User: Which surface of the target does this minibinder cover? The target is cell division protein DedD from Bacillales, possibly just one domain of it, and the binder has 71 residues.

Target sequence: MYKHRITIGRSIPLRKSWDEYFMDIADVVATRSTCNKLAVGCVIVLDKMIVSTGYNGSIHGHEHCKDVGCLINDEGRCIRTIHAEQNAIIHAKRDEIMGATAYVTHEPCETCSKLLNQAGIKRIVFRHRYKNDRNKVFLEGVEVVQIGSS

Starting binder: DSDVSAIFAFTKWIFKNFDLSPEDRAKLKRLRSEFAKAAREKYAQGDYEVSYSPPFNEYVNFIKEVMKKYR

Modelled complex:
Amino acid sequence: MYKHRITIGRSIPLRKSWDEYFMDIADVVATRSTCNKLAVGCVIVLDKMIVSTGYNGSIHGHEHCKDVGCLINDEGRCIRTIHAEQNAIIHAKRDEIMGATAYVTHEPCETCSKLLNQAGIKRIVFRHRYKNDRNKVFLEGVEVVQIGSS
Amino acid sequence: DSDVSAIFAFTKWIFKNFDLSPEDRAKLKRLRSEFAKAAREKYAQGDYEVSYSPPFNEYVNFIKEVMKKYR
């Protein structure tokens, strides 16, 4: 979040980094989530341009949780909803994704990590981590950055 | 469920963005179906680690081939 660091007669605005800027947009995207347990947002960016966005829980995900109950894996992530990352991918063209950065409010699961890698994403930035380091294996060749949790 | 949805969404993206031959399209559909079957079986056993399964690995490897072949 953008904040002024000092107040001495004249404030000097703290310009957000690109990563903070796009992650804040991913946070806004997450507010449209239909999942009551965890709101996730994703923004795909190439050359500083937003290619697509996605949030979890699609129009049918909430009904699935109500019908069969929410299933949470050992890492605390709901496994019944369509993931934000996948919703962002399906709305983008291949040439918009190759070499792009994916900004995701929460660390992608193993399935999404493999698919993001294969789609040509070269950089993943996330805010909130799950306690599972196995994703590093699936993200070979992809730069992975966790940004300010505070 | 979400893993199956992810595979179906990604396969749709591939079909939209790559002009696969009929043979490659059929193979991808088959691998998607094999994963969906394996995932349902694992979920029925309370096992949610489906992304490590052989059918998913085969799907991912074929996607890699498609991305090279149809550049």

Advisor: It covers a mostly helical surface with loops along its edges. The structures and outcomes here are all computed, with no experimental measurements behind them.

The binder's first helix lays F10 and W13 on a largely hydrophobic patch formed by target I89, I90, I97, L115 and A119. Its third helix runs along target K114 and Q118, and the preceding loop reaches target E110 and R134. Each candidate is compared with the reference, the best design so far, which is initially the starting binder.

User: Is D3M an upgrade?

Advisor: No, it's a predicted downgrade. Binder D3, early in the first helix, hydrogen-bonds to target T111. Methionine is a poor substitute for a carboxylate in that role, which may explain the loss, though the candidate can't be placed reliably on the target. D3 stays.

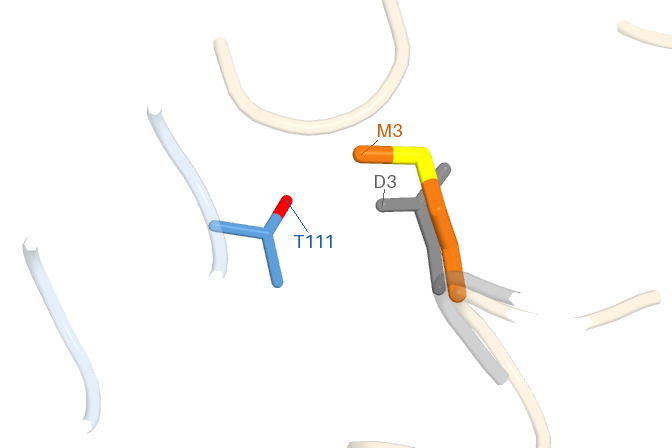
D3M beside target T111, with the old side chain in gray, the new one in orange and target residues in blue. Only one of the repeated predictions is pictured each time, with dashes for its possible hydrogen bonds; some don't hold up in repeat predictions, and the text doesn't count them.

User: What's the likely effect of F10M+Y70Q?

Advisor: A loss in predicted binding, so neither is kept. Binder F10 rests against target I89, L115, Q118 and A119, while binder Y70, at the end of the third helix, hydrogen-bonds through its backbone to target R94. The candidate's own contacts are uncertain. A flexible methionine may fill the patch less well than a ring, but the pair doesn't show which mutation is responsible.

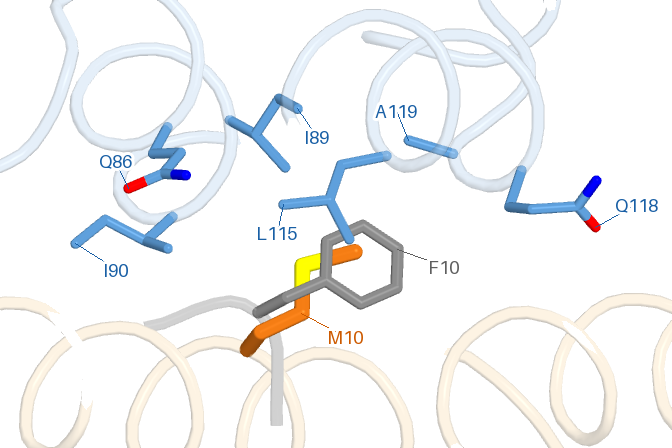
F10M among target Q86, I89, I90, L115, Q118 and A119.

User: Would the K16R variant outcompete the reference for the target?

Advisor: Plausibly not; they look evenly matched in the predictions. Binder K16, in the first helix, donates a hydrogen bond to the backbone of target I90, and arginine does the same. Elsewhere, binder M67 gains a contact with target Q118 as binder I63 loses one. The reference keeps K16.

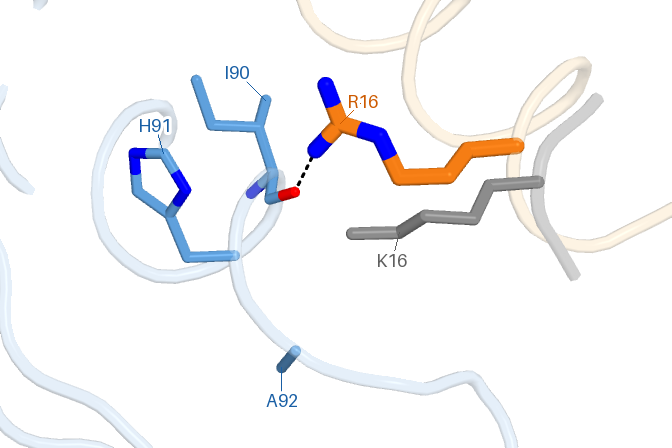
K16R near target I90, H91 and A92.

User: Is Y70L a neutral change as far as binding goes?

Advisor: No, it's predicted to be detrimental, and Y70 stays. The bond to target R94 comes from the binder's backbone, which leucine also has, and the candidate has no dependable bound structure to inspect. The contacts don't explain this result.

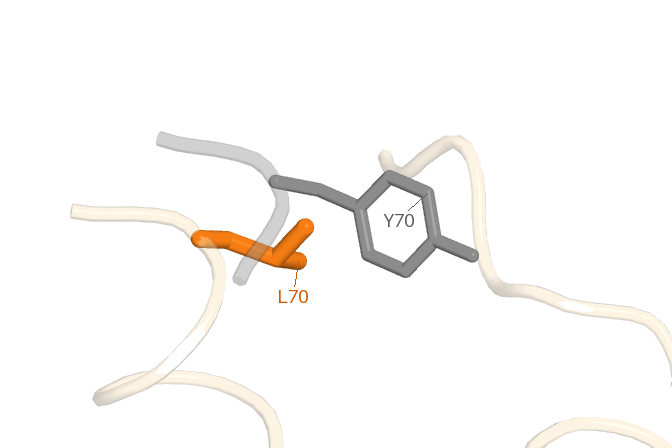
Y70L, with no target residue close enough to be drawn.

User: Is D1Y an upgrade?

Advisor: No, it's modelled as more of a sidegrade. At the binder's N-terminus, D1 only grazes target I79, whereas tyrosine lies against target L71 and I79. However, binder K16 loses its bond to target I90, and binder E49 comes near the similarly negative target D74. These changes may cancel out, and D1 stays.

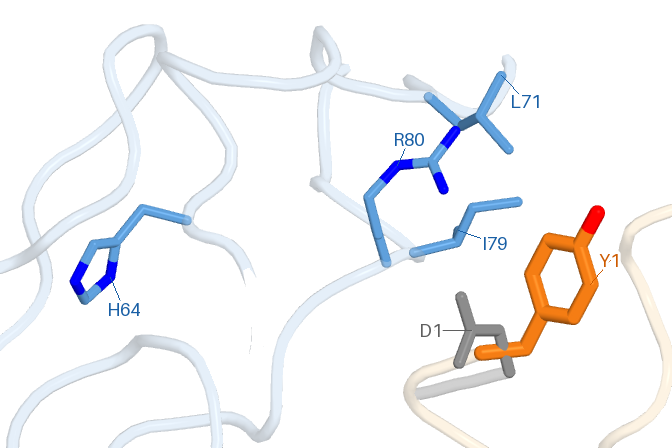
D1Y near target H64, L71, I79 and R80.

User: What's the likely effect of S2T+W13S?

Advisor: Binding is expected to weaken, so both are dropped. In the first helix, binder S2 touches target I79 and hydrogen-bonds to its backbone. Binder W13 nestles among target I89, I90, R94, I97 and A119, and hydrogen-bonds to the target backbone at I89 and A92.

How the candidate would sit is unclear. Serine is far too small to replace an indole, making W13S the natural suspect, but its effect isn't separated from that of S2T.

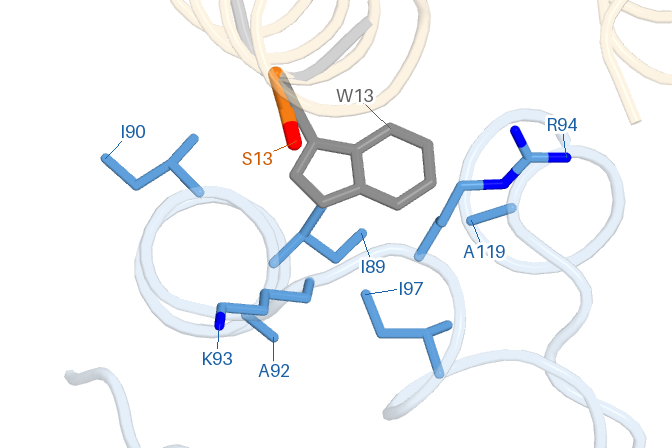
W13S laid onto the reference's pose, among target I89, I90, A92, R94, I97 and A119.

User: Would the K12L variant outcompete the reference?

Advisor: Yes, by the predictions it plausibly would, and it becomes the reference. Neither side chain at this first-helix position makes a consistent target contact in this comparison, so the benefit may be indirect, perhaps through leucine's strong tendency to form helices.

Along that helix, binder D3 now presses against target T111, binder S5 hydrogen-bonds to the backbone of target T81, and binder A9 meets target I90. Binder S2 gives up its packing and backbone-to-backbone bond with target I79.

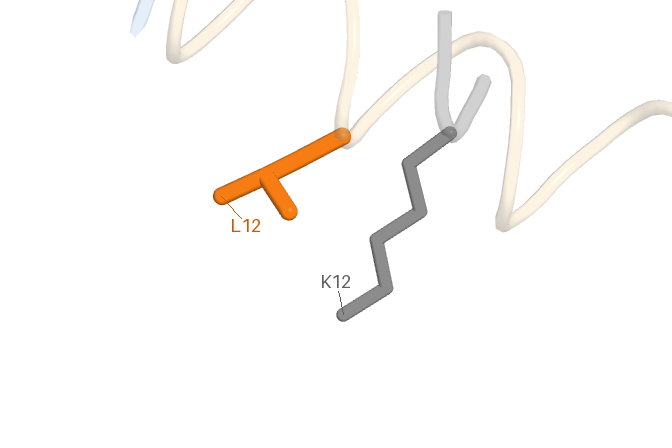
K12L, with no target residue near enough to show.

User: Is F18W neutral for binding?

Advisor: No, it's predicted to be strongly detrimental. Binder F18, in the loop after the first helix, leans on target R94. With tryptophan, no convincing bound arrangement emerges. Both rings can in principle stack against arginine, so the site may depend on phenylalanine's particular shape. F18 stays.

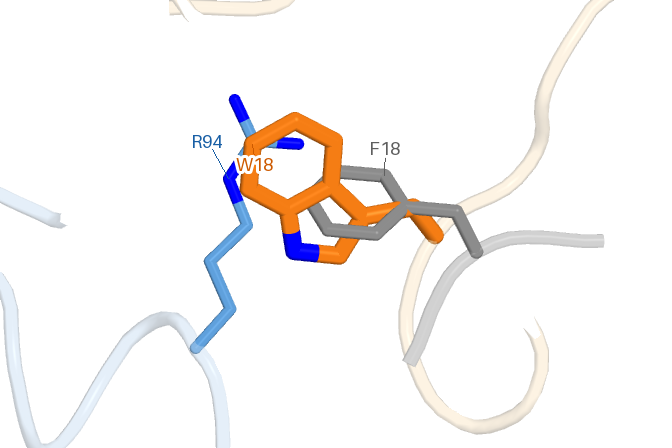
F18W beside target R94.

User: Is S51A an upgrade?

Advisor: Yes, a predicted upgrade, and it joins K12L in the reference. Binder S51, in the loop before the third helix, contacts target T111 and K114, and its backbone hydrogen-bonds to the latter. Alanine instead sits against target E110 and F138. Binder N57 and V60 pick up a hydrogen bond and packing, respectively, with target K114, while binder R71 loses a backbone bond to target R94. Shedding the hydroxyl while staying small may let the loop settle better.

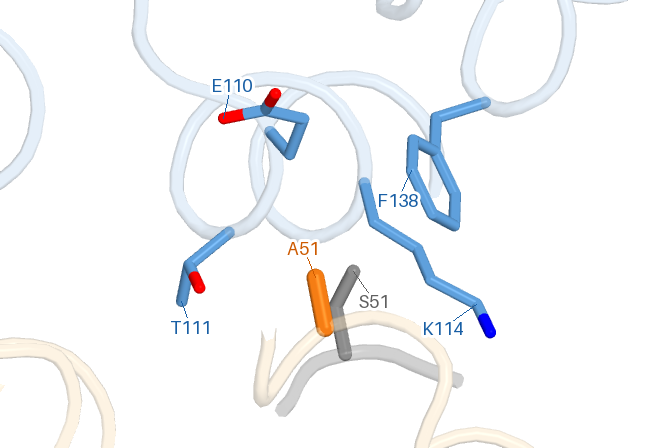
S51A among target E110, T111, K114 and F138.

User: What's the likely effect of F18H?

Advisor: Likely a large loss in computed binding, so F18 stays. The phenyl ring that rests on target R94 becomes a smaller, more polar imidazole, and the binder's placement turns uncertain. Since tryptophan also fares badly, aromatic character alone seems insufficient. Phenylalanine's size and wholly nonpolar ring may both matter.

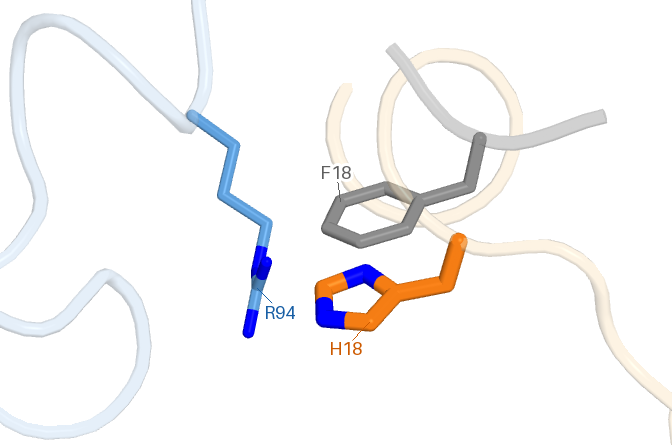
F18H beside target R94.

User: Would the R71V variant outcompete the reference?

Advisor: No, it's expected to lose by a wide margin, and R71 stays. This C-terminal binder residue only brushes target R94, and the valine candidate yields no trustworthy complex. So faint a contact doesn't account for so large a drop.

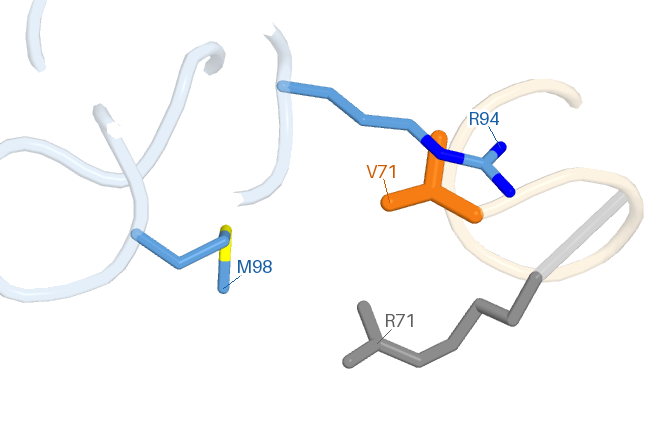
R71V laid onto the reference's pose, near target R94 and M98.

User: Is E49D a neutral change?

Advisor: Yes, it's modelled as neutral. Binder loop residue E49 forms a salt bridge with target R134. Aspartate preserves that bridge but lies close to the negative charge of target E110. Meanwhile, binder S2 regains its backbone-to-backbone bond with target I79, and binder S5 loses its bond to target T81. Either acid seems to serve, and the reference keeps E49.

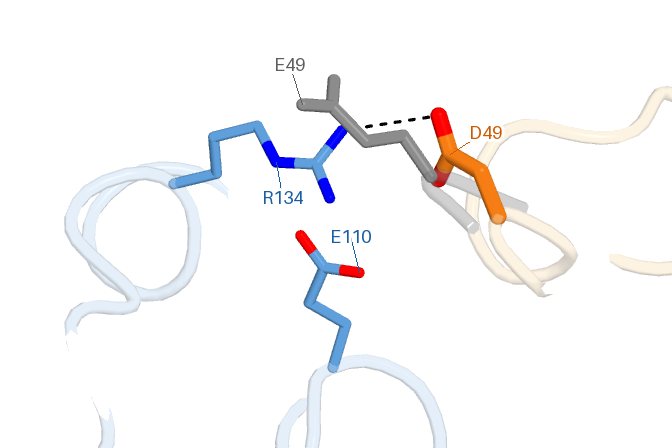
E49D near target E110 and R134.

User: Is N57L an upgrade?

Advisor: No, the predictions make it a sidegrade. Binder N57, in the third helix, hydrogen-bonds to target K114. Leucine has no lasting target contact, and binder K64 ends up near the like charge of target K114. The hydrogen bond therefore appears dispensable, perhaps because water can satisfy the lysine instead. N57 stays.

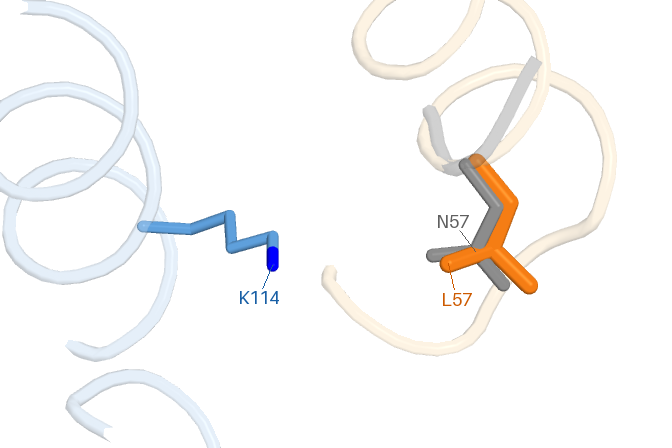
N57L beside target K114.

User: What's the likely effect of V60L?

Advisor: A gain in predicted binding, so it joins K12L+S51A in the reference. Both valine and leucine at this third-helix position lie against target K114 and Q118. Leucine reaches farther and suits a helix better, so it may cover the nonpolar stems of those side chains more snugly.

The rest of the interface shifts too. Binder I7 meets target L115 and binder F8 meets target I72, while binder A51 parts from target F138 and binder M67 from target A119.

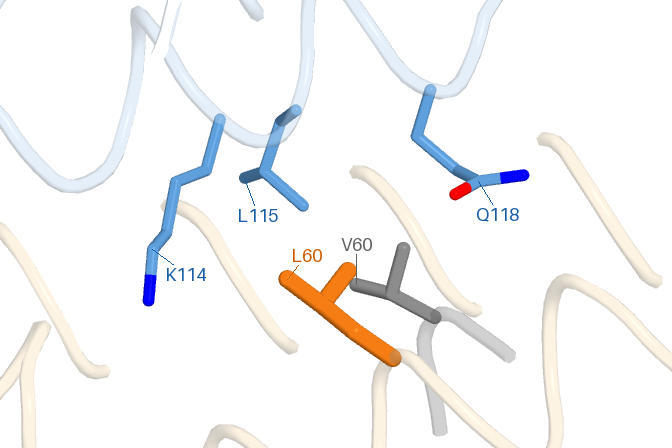
V60L near target K114, L115 and Q118.

User: Would the A51L variant outcompete the reference?

Advisor: No, it's predicted to lose heavily, and A51 stays. Leucine retains alanine's contact with target E110 and the backbone bond to target K114 seen in the current reference, and it also reaches target T111. But binder D3 and F56 both lose their packing against that threonine, and the salt bridge from binder R32 to target D74 disappears, although binder M67 returns to target A119. A bulky side chain here probably pushes other parts of the binder out of place.

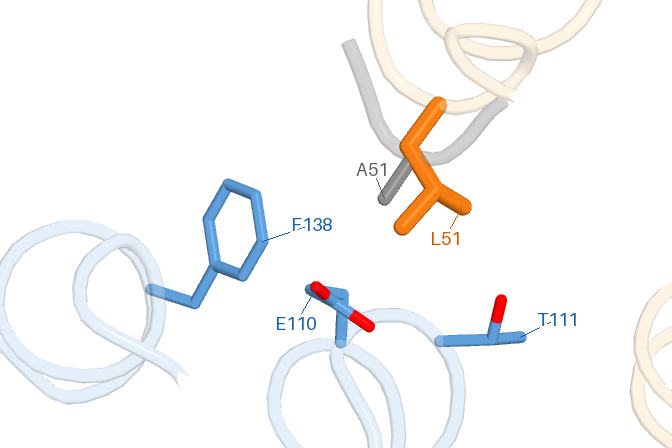
A51L among target E110, T111 and F138.

User: Is K16M+I63S neutral as far as binding goes?

Advisor: No, it's computed to be beneficial, and both mutations enter the reference. Binder K16 hydrogen-bonds to the backbone of target I90, while methionine only skims that residue. In the third helix, binder I63 rests on target Q118, which serine scarcely reaches. Binder I7 also loses contact with target L115, and binder K64 with target Q118. These losses don't explain the gain, and neither mutation can be credited alone.

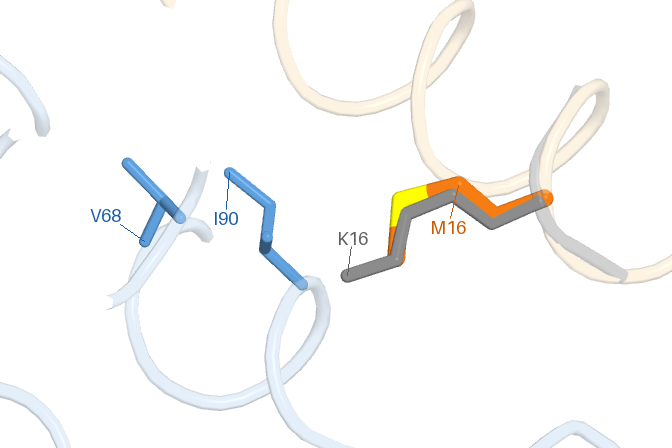
K16M near target V68 and I90.

User: Which design comes out best overall?

Advisor: The one carrying K12L+K16M+S51A+V60L+I63S. It ranks far above the starting binder in predicted binding, and its interface is modelled with confidence.

Its sequence: DSDVSAIFAFTLWIFMNFDLSPEDRAKLKRLRSEFAKAAREKYAQGDYEVAYSPPFNEYLNFSKEVMKKYR

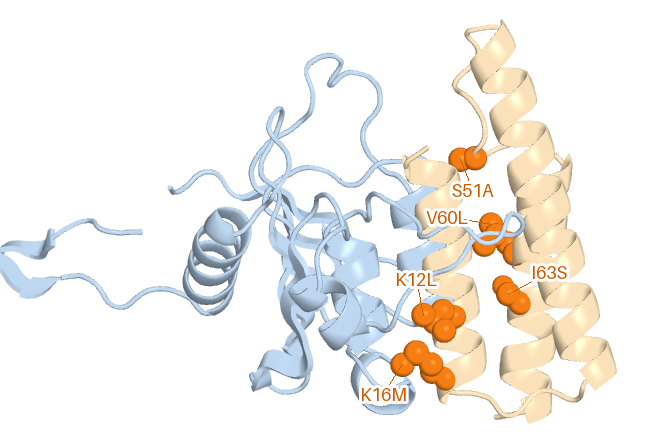
The whole final complex, with the target in pale blue, the binder in pale orange and side chains that differ from the start as orange spheres.

User: What does this target want from a binder?

Advisor: The predictions favor large aromatics on the binder's first helix: F10 against target L115, Q118 and A119, and W13 combining hydrophobic packing with hydrogen bonds to the target backbone at I89 and A92. That view rests on their contacts and on paired mutations. Single mutations support a hydrogen-bonding aspartate at binder position 3, facing target T111, and phenylalanine at binder position 18, against target R94.

Along target E110, K114 and Q118, they favor a small alanine at binder position 51 and leucine at 60, with binder Y52 and F56 adding aromatic contacts. Leucine is also preferred at binder position 12, which touches target L71 in the final complex. Nearby, binder F8 covers target I72 and I79, and binder R32 pairs with target D74. Binder M16 and S63 are supported only as a pair.

The predictions argue against bulk at binder position 51, tryptophan or histidine at 18, and the aliphatic replacements Y70L and R71V, while positions 1, 49 and 57 tolerate the mutations tried. They favor a good fit across the whole interface over any single added contact.